The target is an integron-associated effector binding protein domain from Listeriaceae: MKNKDIFLISETRTNNFTDPDVAVKIGGLWGQAQKYQQEGANFYGIYADYESDYKGDYTVSVASSFCPFKEAKTISIPAQKYHAFPVEKDVFATWQEIWKTELDRSYLFDYEEYSADGSIQIYIGLNT

The starting binder is a nanobody, numbered sequentially along its chain: EVQLVESGGGLVQAGGSLRLSCVASGIDLSDYSLAWYRQPPGNERDWVATIEFFATNYADSVKGRFTVSRDNAKNTLYLQMNSLEPEDTATYYCWDYYHDIWGQGTLVTVSS

Predicted starting complex, target first:
């Protein structure tokens, strides 16, 4: 497996259970990303730097396959094993499915890929 | 306080069209994914469509007939419903799953 380089647009640190602003923070990242929309671009929702598991603090980032502005930082998607979940209804429902699925999650790097063709996949990092 | 208010429902003959609106306040719609659901009389709510940031998904039963769009300047989500069938009769709701907020619903009745 190869590392994949993508370009950071914005990111924030949050916690699903202790941060009362989690929804506003995540929504704000996606709102900023919309000004960089262009044909052929993929967009990524990234969940990394987990303090522990899903109950801990994590960094959420939004990134794109193209360089959105000068000196944009790159993110390397780690070459780990992933379980792919295609999004058929919506991202929220797919995360609910993931949480009910027995997976040996690494909690290193998980991502949502919004492809230029309109499809969405969620990749969950696994232990080897 | 986040609020969602649906409108545009009514009585329409089979084969007709309606456009539903969902006006948001307390949030900026450009920052969130939103969904349309419907509840037929005496039944549970069924998923209709979701608009994500860079994608839109539809239930098979409405694909090709319904179109979701948004107007960020008006902070409004739309559902354009074409080729309506009696089975489309339901109360239609918009839903913000980040805040788990539903609108009050708007009734669509499709007569045969």
């Amino acid at each position: 497996m190869k590392n994949k380089d993508i370009f950071l647009i914005s990111e924030t640190r949050t916690n699903n259970f202790t941060d009362p602003d989690v929804a506003v923070k995540i929504g704000g990242l996606w709102g900023q990303a919309q000004k960089y929309q262009q044909e052929g671009a993929n967009f990524y929702g990234i969940y990394a730097d987990y303090e522990s598991d899903y109950k801990g603090d994590y960094t959420v980032s939004v990134a794109s396959s193209f360089c959105p502005f000068k000196e944009a930082k790159t993110i390397s998607i780690p070459a780990q094993k992933y379980h792919a979940f295609p999004v058929e209804k919506d991202v929220f429902a797919t995360w609910q499915e993931i949480w009910k699925t027995e997976l040996d999650r690494s909690y290193l790097f998980d991502y949502e890929e919004y492809s230029a063709d309109g499809s969405i996949q969620i990749y969950i990092g696994l232990n080897t | 306080e986040v609020q969602l208010v649906e409108s545009g429902g009514g009585l329409v003959q089979a084969g007709g069209s309606l456009r539903l609106s969902c006006v948001a306040s307390g949030i900026d719609l450009s920052d969130y994914s939103l969904a349309w659901y419907r509840q037929p009389p005496g039944n549970e709510r069924d998923w209709v469509a979701t608009i994500e940031f860079f994608a839109t998904n539809y239930a098979d039963s409405v694909k090709g007939r319904f179109t979701v769009s948004r107007d960020n300047a008006k902070n409004t989500l739309y559902l354009q419903m074409n080729s309506l069938e009696p089975e489309d009769t339901a109360t239609y709701y918009c839903w913000d799953y980040y805040h788990d907020i539903w609108g009050q619903g708007t009734l669509v009745t499709v007569s045969s």

The target site includes a helical stretch from Ala23 to Gln34, Gln37 beyond it, and a loop from Val87 to Asp90 that leads into helical Val91 and Phe92. Strands contribute Phe43, Tyr114, Gly118 and Ile120. All structures and binding outcomes here are computed predictions, not assay results. Each variant mutates the best binder so far, called the template.

## Asn57Gln

In the binder's CDR2, Asn57 hydrogen-bonds to the backbone of the target's Lys89. Would Asn57Gln be a step backward?

No, the prediction is more like standing still, and the template keeps Asn57. The longer amide bonds to the backbone of target Gly118 instead, apparently an even trade.

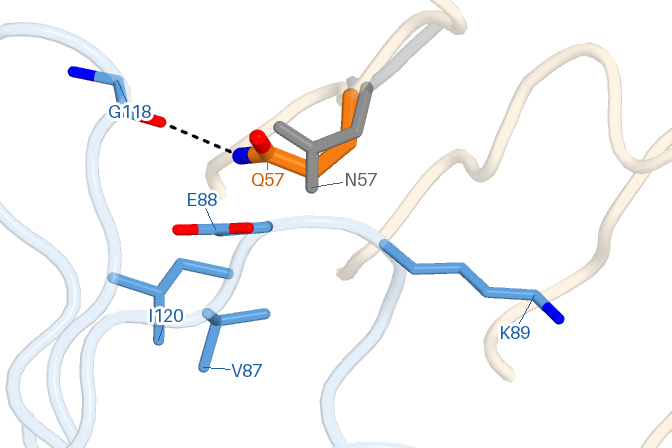
Asn57Gln, with the old side chain gray, the new one orange, and target residues including Lys89 and Gly118 blue. In every panel, a dashed line is a polar contact in that particular model; the discussion ignores those that don't recur across predictions.

## Phe54Val

Phe54, also in CDR2, lies against the target's Trp30, Gln34, Gln37 and Phe43. Does Phe54Val hurt binding?

No, it is predicted to help greatly, and this variant becomes the template. Val54 touches only target Gln37, while the binder's Phe53 gains target Ala33, Gln34 and Phe43. Removing one ring seems to let its neighbor settle into this largely nonpolar patch.

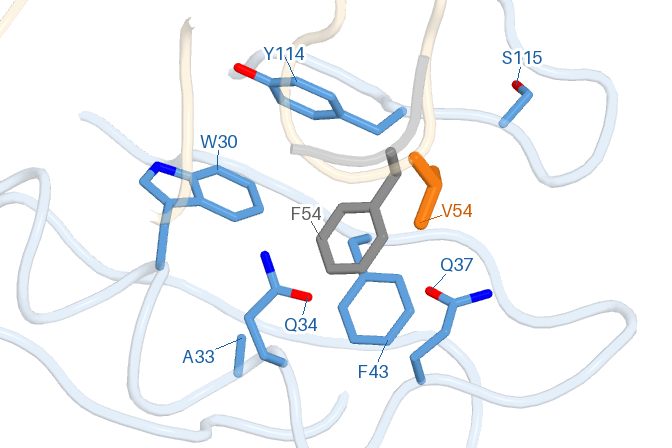
Phe54Val beside target Trp30, Gln34, Gln37 and Phe43.

## Ala55Ile

Ala55 in CDR2 rests on the target's Gly118 and Ile120. Would Ala55Ile be expected to raise or lower binding?

Lower it, most likely, so Ala55 stays. Isoleucine adds target Tyr114, and binder Trp95 reaches target Phe92. However, binder Thr56 loses its backbone hydrogen bond to target Gly118, and binder Asn57 leaves target Glu88 and Lys89. The extra bulk probably pries the loop away.

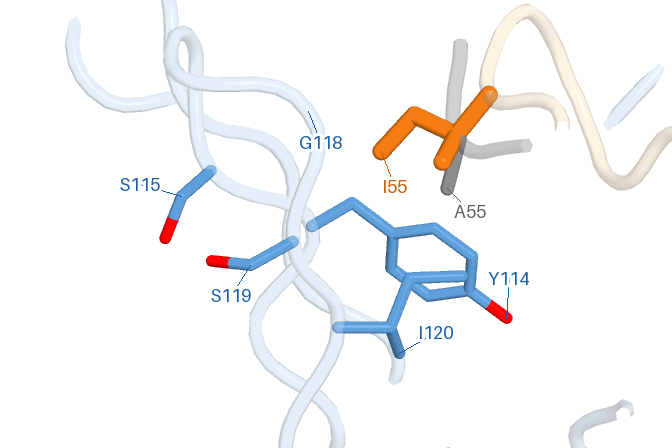
Ala55Ile near target Tyr114, Gly118 and Ile120.

## Phe53Ser and Tyr98Leu

Phe53 contacts the target's Trp30, Ala33, Gln34 and Phe43, while Tyr98 in CDR3 touches target Ala23. How does binding fare with Phe53Ser and Tyr98Leu together?

Predicted binding is severely impaired, and neither is kept. No reliable complex emerges. Losing the ring at 53 is a plausible cause, though the mutations' effects cannot be separated.

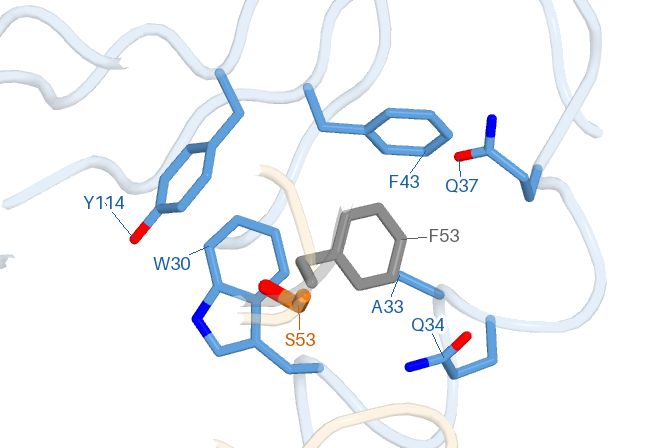
Phe53Ser near target Trp30 and Phe43, with the variant laid onto the template's pose.

## Asn57Gly

In this template, Asn57 leans on the target's Glu88 and Lys89. Is Asn57Gly a gain or a loss?

Seemingly a large loss: the modelled binder finds no dependable position, and the mutation is dropped. Unlike glutamine, glycine offers the target no side chain, and it may also loosen CDR2.

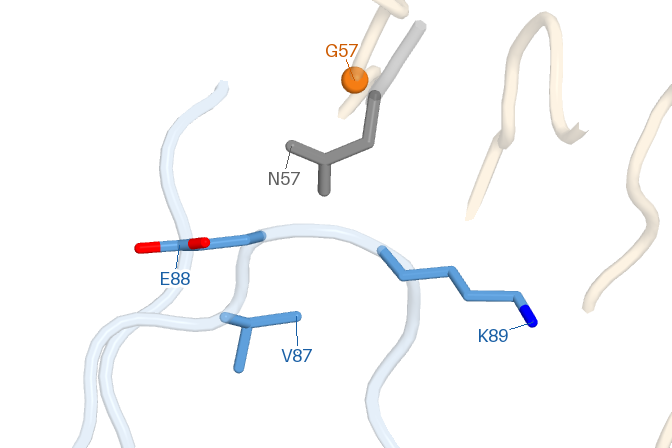
Asn57Gly beside target Val87, Glu88 and Lys89.

## Ala55Lys

The methyl group of Ala55 meets the target's Gly118 and Ile120. Would Ala55Lys set the binder back?

Yes, predicted binding worsens sharply, so the template stands. The binder's placement becomes uncertain. A long, charged side chain probably cannot fit where the loop runs so close to the target strand.

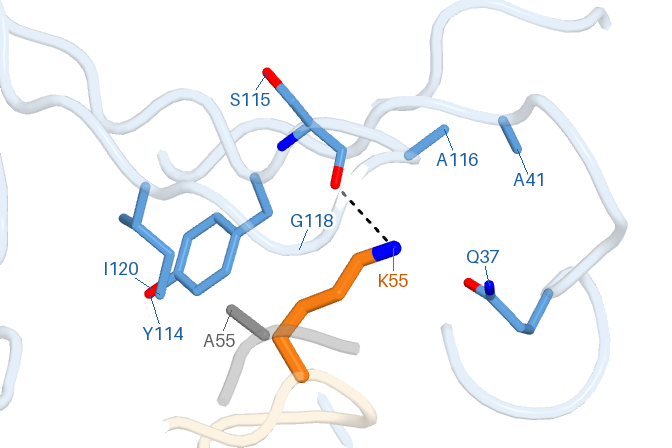
Ala55Lys near target Tyr114, Gly118 and Ile120.

## Glu52Gln and Tyr97Trp

Glu52 in CDR2 touches the target's Asp90, Val91 and Ile120 and hydrogen-bonds to the Val91 backbone. Tyr97 in CDR3 touches target Phe92. Do Glu52Gln and Tyr97Trp hurt binding?

No, they are predicted to help, and both enter the template. Gln52 gives up Ile120 but keeps the hydrogen bond, without setting a negative charge beside Asp90. The larger Trp97 spans target Ala23, Ile26 and Phe92, and binder Tyr98 gains target Val24. Charge relief, broader nonpolar contact or both could explain the improvement.

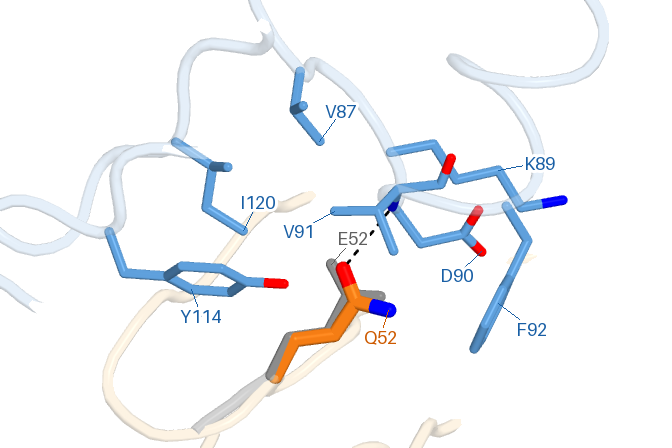
Glu52Gln beside target Asp90, Val91 and Ile120.

## Tyr32Val and Phe53Val

Tyr32 in CDR1 now sits against the target's Trp30, Val91, Phe92 and Tyr114, hydrogen-bonding to the last. Phe53 covers target Trp30, Ala33, Gln34, Gln37 and Phe43. Should Tyr32Val with Phe53Val raise or lower binding?

Lower it greatly, by prediction, and both are discarded. No convincing arrangement is found. Valines probably cannot fill the space the rings occupied, though either mutation could be responsible.

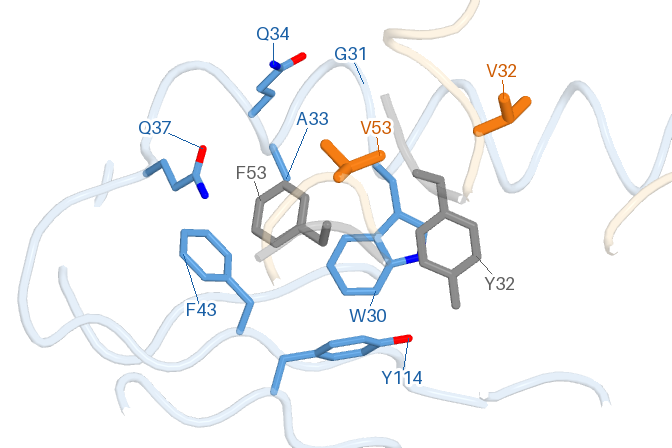
Phe53Val and Tyr32Val near target Trp30, Phe43 and Tyr114.

## Ala55Gly

Ala55 still adjoins the target's Gly118 and Ile120. What does Ala55Gly do to binding?

Modelled binding is badly impaired, so alanine remains. Gly55 only grazes Gly118, and binder Tyr32 loses target Phe92 and Tyr114, hydrogen bond included. New links form from binder Tyr37, Gln52 and Phe53 to target Lys89, Ile120 and Gln37, respectively, but evidently do not compensate. The methyl group may help seat the whole interface.

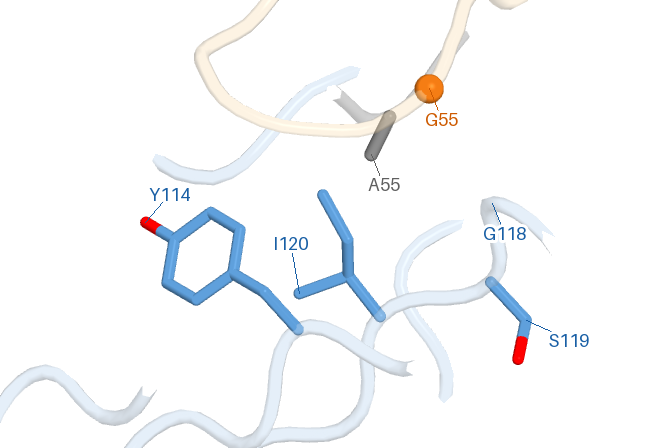
Ala55Gly near target Gly118, Ser119 and Ile120.

## Tyr32Ile and Phe53Tyr

Tyr32 lies among the target's Trp30, Val91, Phe92 and Tyr114, and Phe53 between target Trp30 and Phe43. Do Tyr32Ile and Phe53Tyr amount to a gain or a loss?

Seemingly a heavy loss, with no trustworthy complex predicted, and neither is adopted. One mutation removes a ring and the other adds a hydroxyl, but this variant alone cannot show which matters.

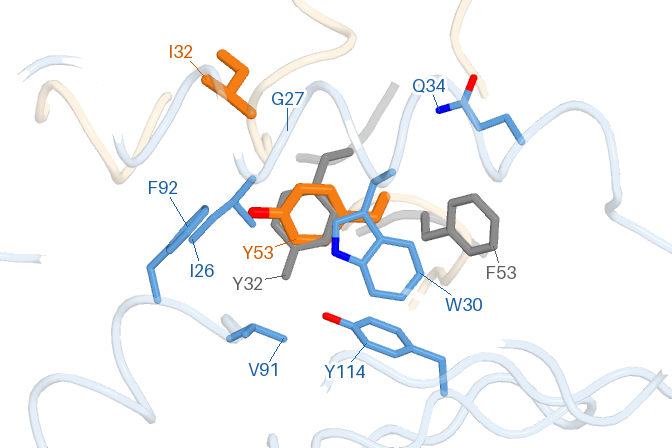
Phe53Tyr and Tyr32Ile near target Trp30, Phe92 and Tyr114.

## Gln52Leu and Ala55Asn

Gln52 touches the target's Asp90 and hydrogen-bonds to the Val91 backbone, while Ala55 meets target Gly118 and Ile120. Would Gln52Leu with Ala55Asn be a step backward?

Yes, a long one in the prediction, and the template is unchanged. The binder has no clear placement. Leucine's side chain cannot hydrogen-bond, and asparagine may crowd position 55, so either could contribute.

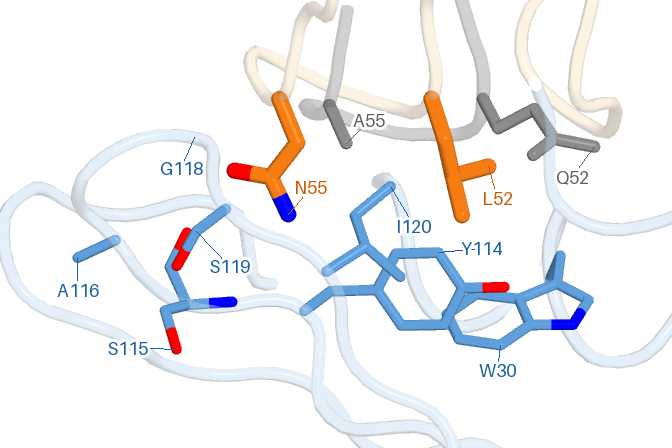
Gln52Leu and Ala55Asn near target Tyr114, Gly118 and Ile120.

## Phe53Tyr

The Phe53 ring nestles against the target's Trp30, Ala33, Gln34, Gln37 and Phe43. Does Phe53Tyr alone hurt binding?

Yes, it is predicted to hurt severely, and Phe53 stays. No reliable pose results, suggesting that the hydroxyl lacks room or a polar partner. This mutation could by itself account for the outcome of its pairing with Tyr32Ile.

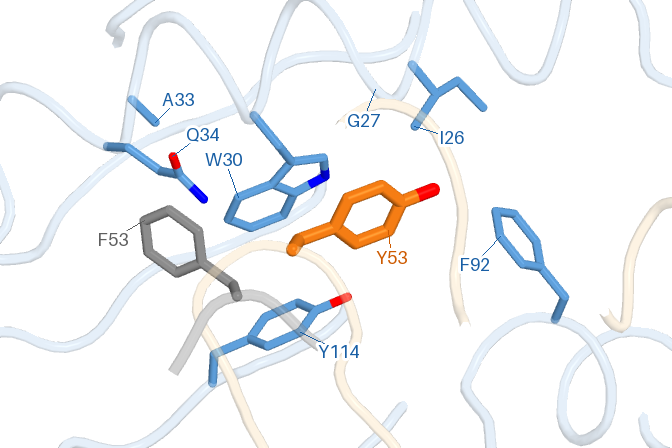
Phe53Tyr near target Trp30, Ala33 and Gln34.

## Gln52Gly

Gln52 reaches past the target's Asp90 to bond with the Val91 backbone. Would Gln52Gly be expected to raise or lower binding?

Lower it steeply, most likely, so it is set aside. The modelled complex is left undefined. Glycine removes the side chain that both glutamate and glutamine use for that hydrogen bond, probably costing CDR2 an anchor.

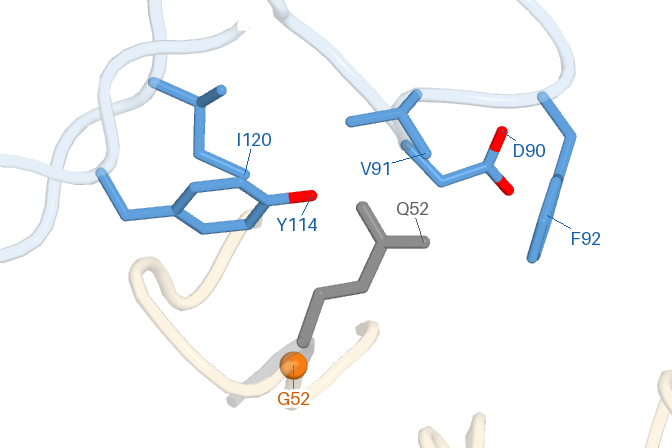
Gln52Gly near target Asp90 and Val91, with the variant laid onto the template's pose.

## Tyr32Asp

Tyr32 fits against the target's Trp30, Val91, Phe92 and Tyr114. How does binding respond to Tyr32Asp?

Predicted binding is impaired, and tyrosine is retained. Asp32 makes no lasting contact, and binder Trp97 loses target Ile26, although binder Phe53 picks up Tyr114. A short, charged group seems poorly suited to these aromatic and aliphatic neighbors.

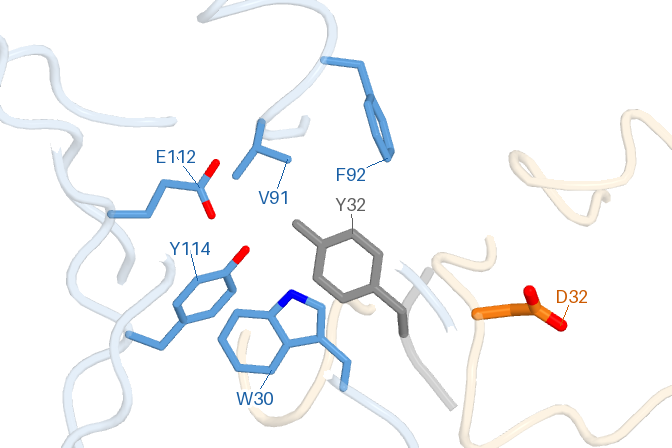
Tyr32Asp near target Trp30, Phe92 and Tyr114.

## Val54Leu

Val54 touches just the target's Gln37. Is Val54Leu a gain or a loss?

Seemingly a major loss, as no credible pose is computed, and valine stays. Leucine may crowd the binder's Phe53, as phenylalanine seemed to. The contacts do not explain why the starting design holds a pose with that still larger residue.

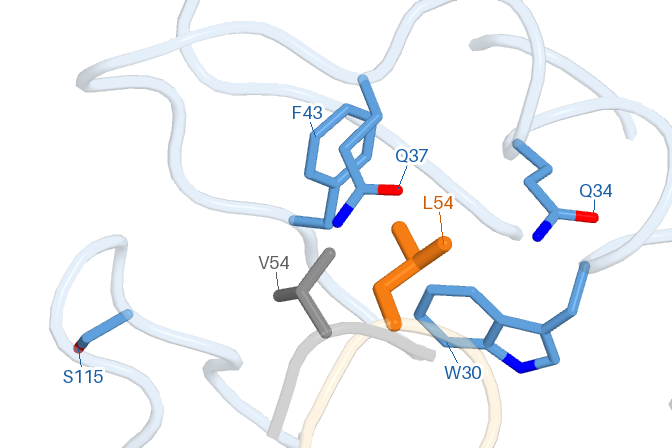
Val54Leu near target Gln34, Gln37 and Phe43.

## Phe53His

Phe53 occupies the patch around the target's Trp30, Ala33 and Phe43. Would Phe53His move the design backward?

Yes, predicted binding worsens greatly, and the mutation is not kept. The binder cannot be placed with any certainty. Histidine is smaller and more polar, so together with tyrosine it suggests that aromatic character alone is not enough.

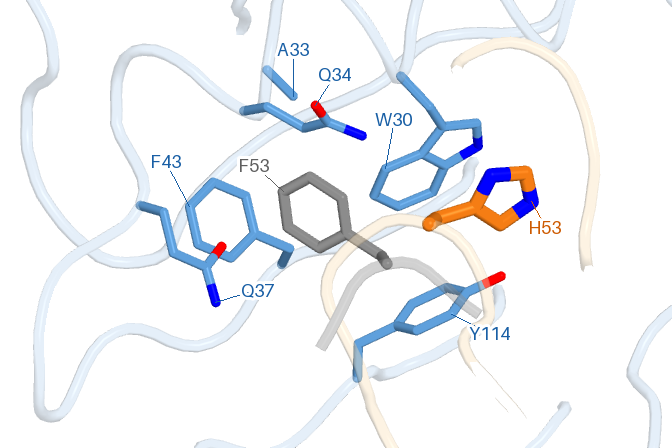
Phe53His near target Trp30, Ala33 and Phe43.

## Tyr32Phe

Tyr32 contacts the target's Trp30, Val91, Phe92 and Tyr114, and hydrogen-bonds to Tyr114. Does Tyr32Phe hurt binding?

No, predicted binding is essentially unchanged, and the template keeps Tyr32. Phenylalanine touches the same residues without the hydrogen bond, so the ring appears to do most of the work.

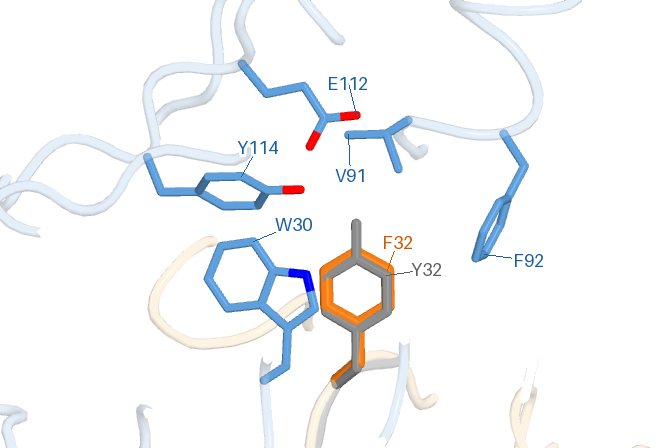
Tyr32Phe among target Trp30, Val91, Phe92 and Tyr114.

## Tyr98Thr

Tyr98 in CDR3 lies on the target's Ala23 and Val24. Would Tyr98Thr be expected to raise or lower binding?

Raise it, most likely, and the mutation is carried forward. Thr98 touches only Val24, while binder Tyr32 gains target Ile26. The smaller side chain may let the binder settle more snugly against the helix.

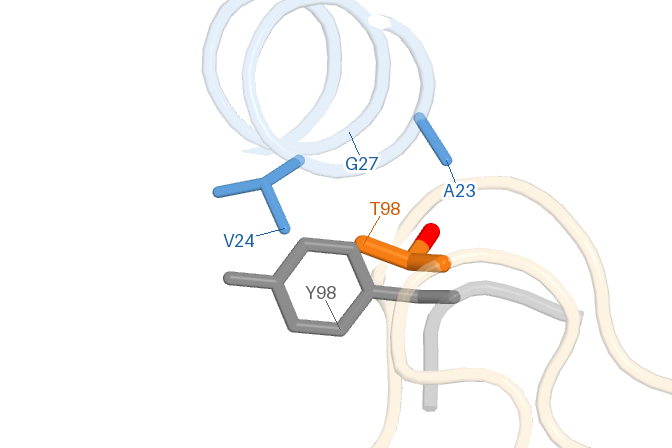
Tyr98Thr beside target Ala23, Val24 and Gly27.

## What the target wants

The best design combines Glu52Gln, Phe54Val, Tyr97Trp and Tyr98Thr, with a confidently modelled interface and far better predicted binding than the start: EVQLVESGGGLVQAGGSLRLSCVASGIDLSDYSLAWYRQPPGNERDWVATIQFVATNYADSVKGRFTVSRDNAKNTLYLQMNSLEPEDTATYYCWDWTHDIWGQGTLVTVSS

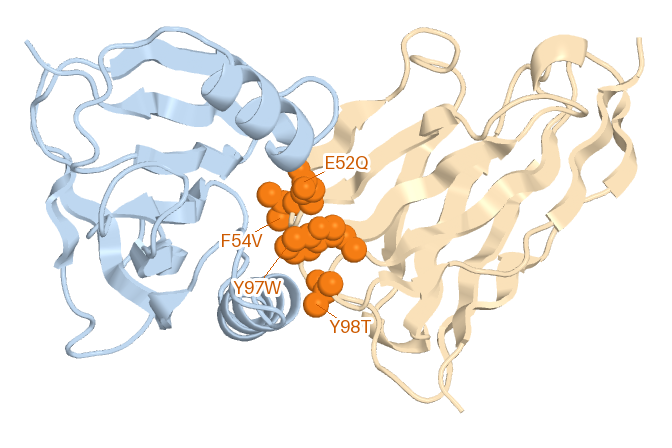
The final complex, with the target pale blue, the binder pale orange and the side chains changed from the start as orange spheres.

The predictions favor an interface carried by the binder's aromatic rings: phenylalanine at 53 against the target's Trp30 and Phe43, and tyrosine or phenylalanine at 32 against target Trp30, Phe92 and Tyr114. Tryptophan at binder position 97 extends this contact to target Ala23 and Ile26, and compact neighbors, Val54 and Thr98, seem to give the rings room.

In CDR2, they favor a hydrogen-bond donor at 52 for the target's Val91 backbone, probably best uncharged beside target Asp90, although Gln52 and Trp97 are supported only as a pair. Binder position 55 prefers alanine against target Gly118 and Ile120, and position 57 an amide side chain.

They argue against polar rings at 53, leucine or phenylalanine at 54, aspartate at 32, larger residues at 55, and glycine at 52, 55 or 57.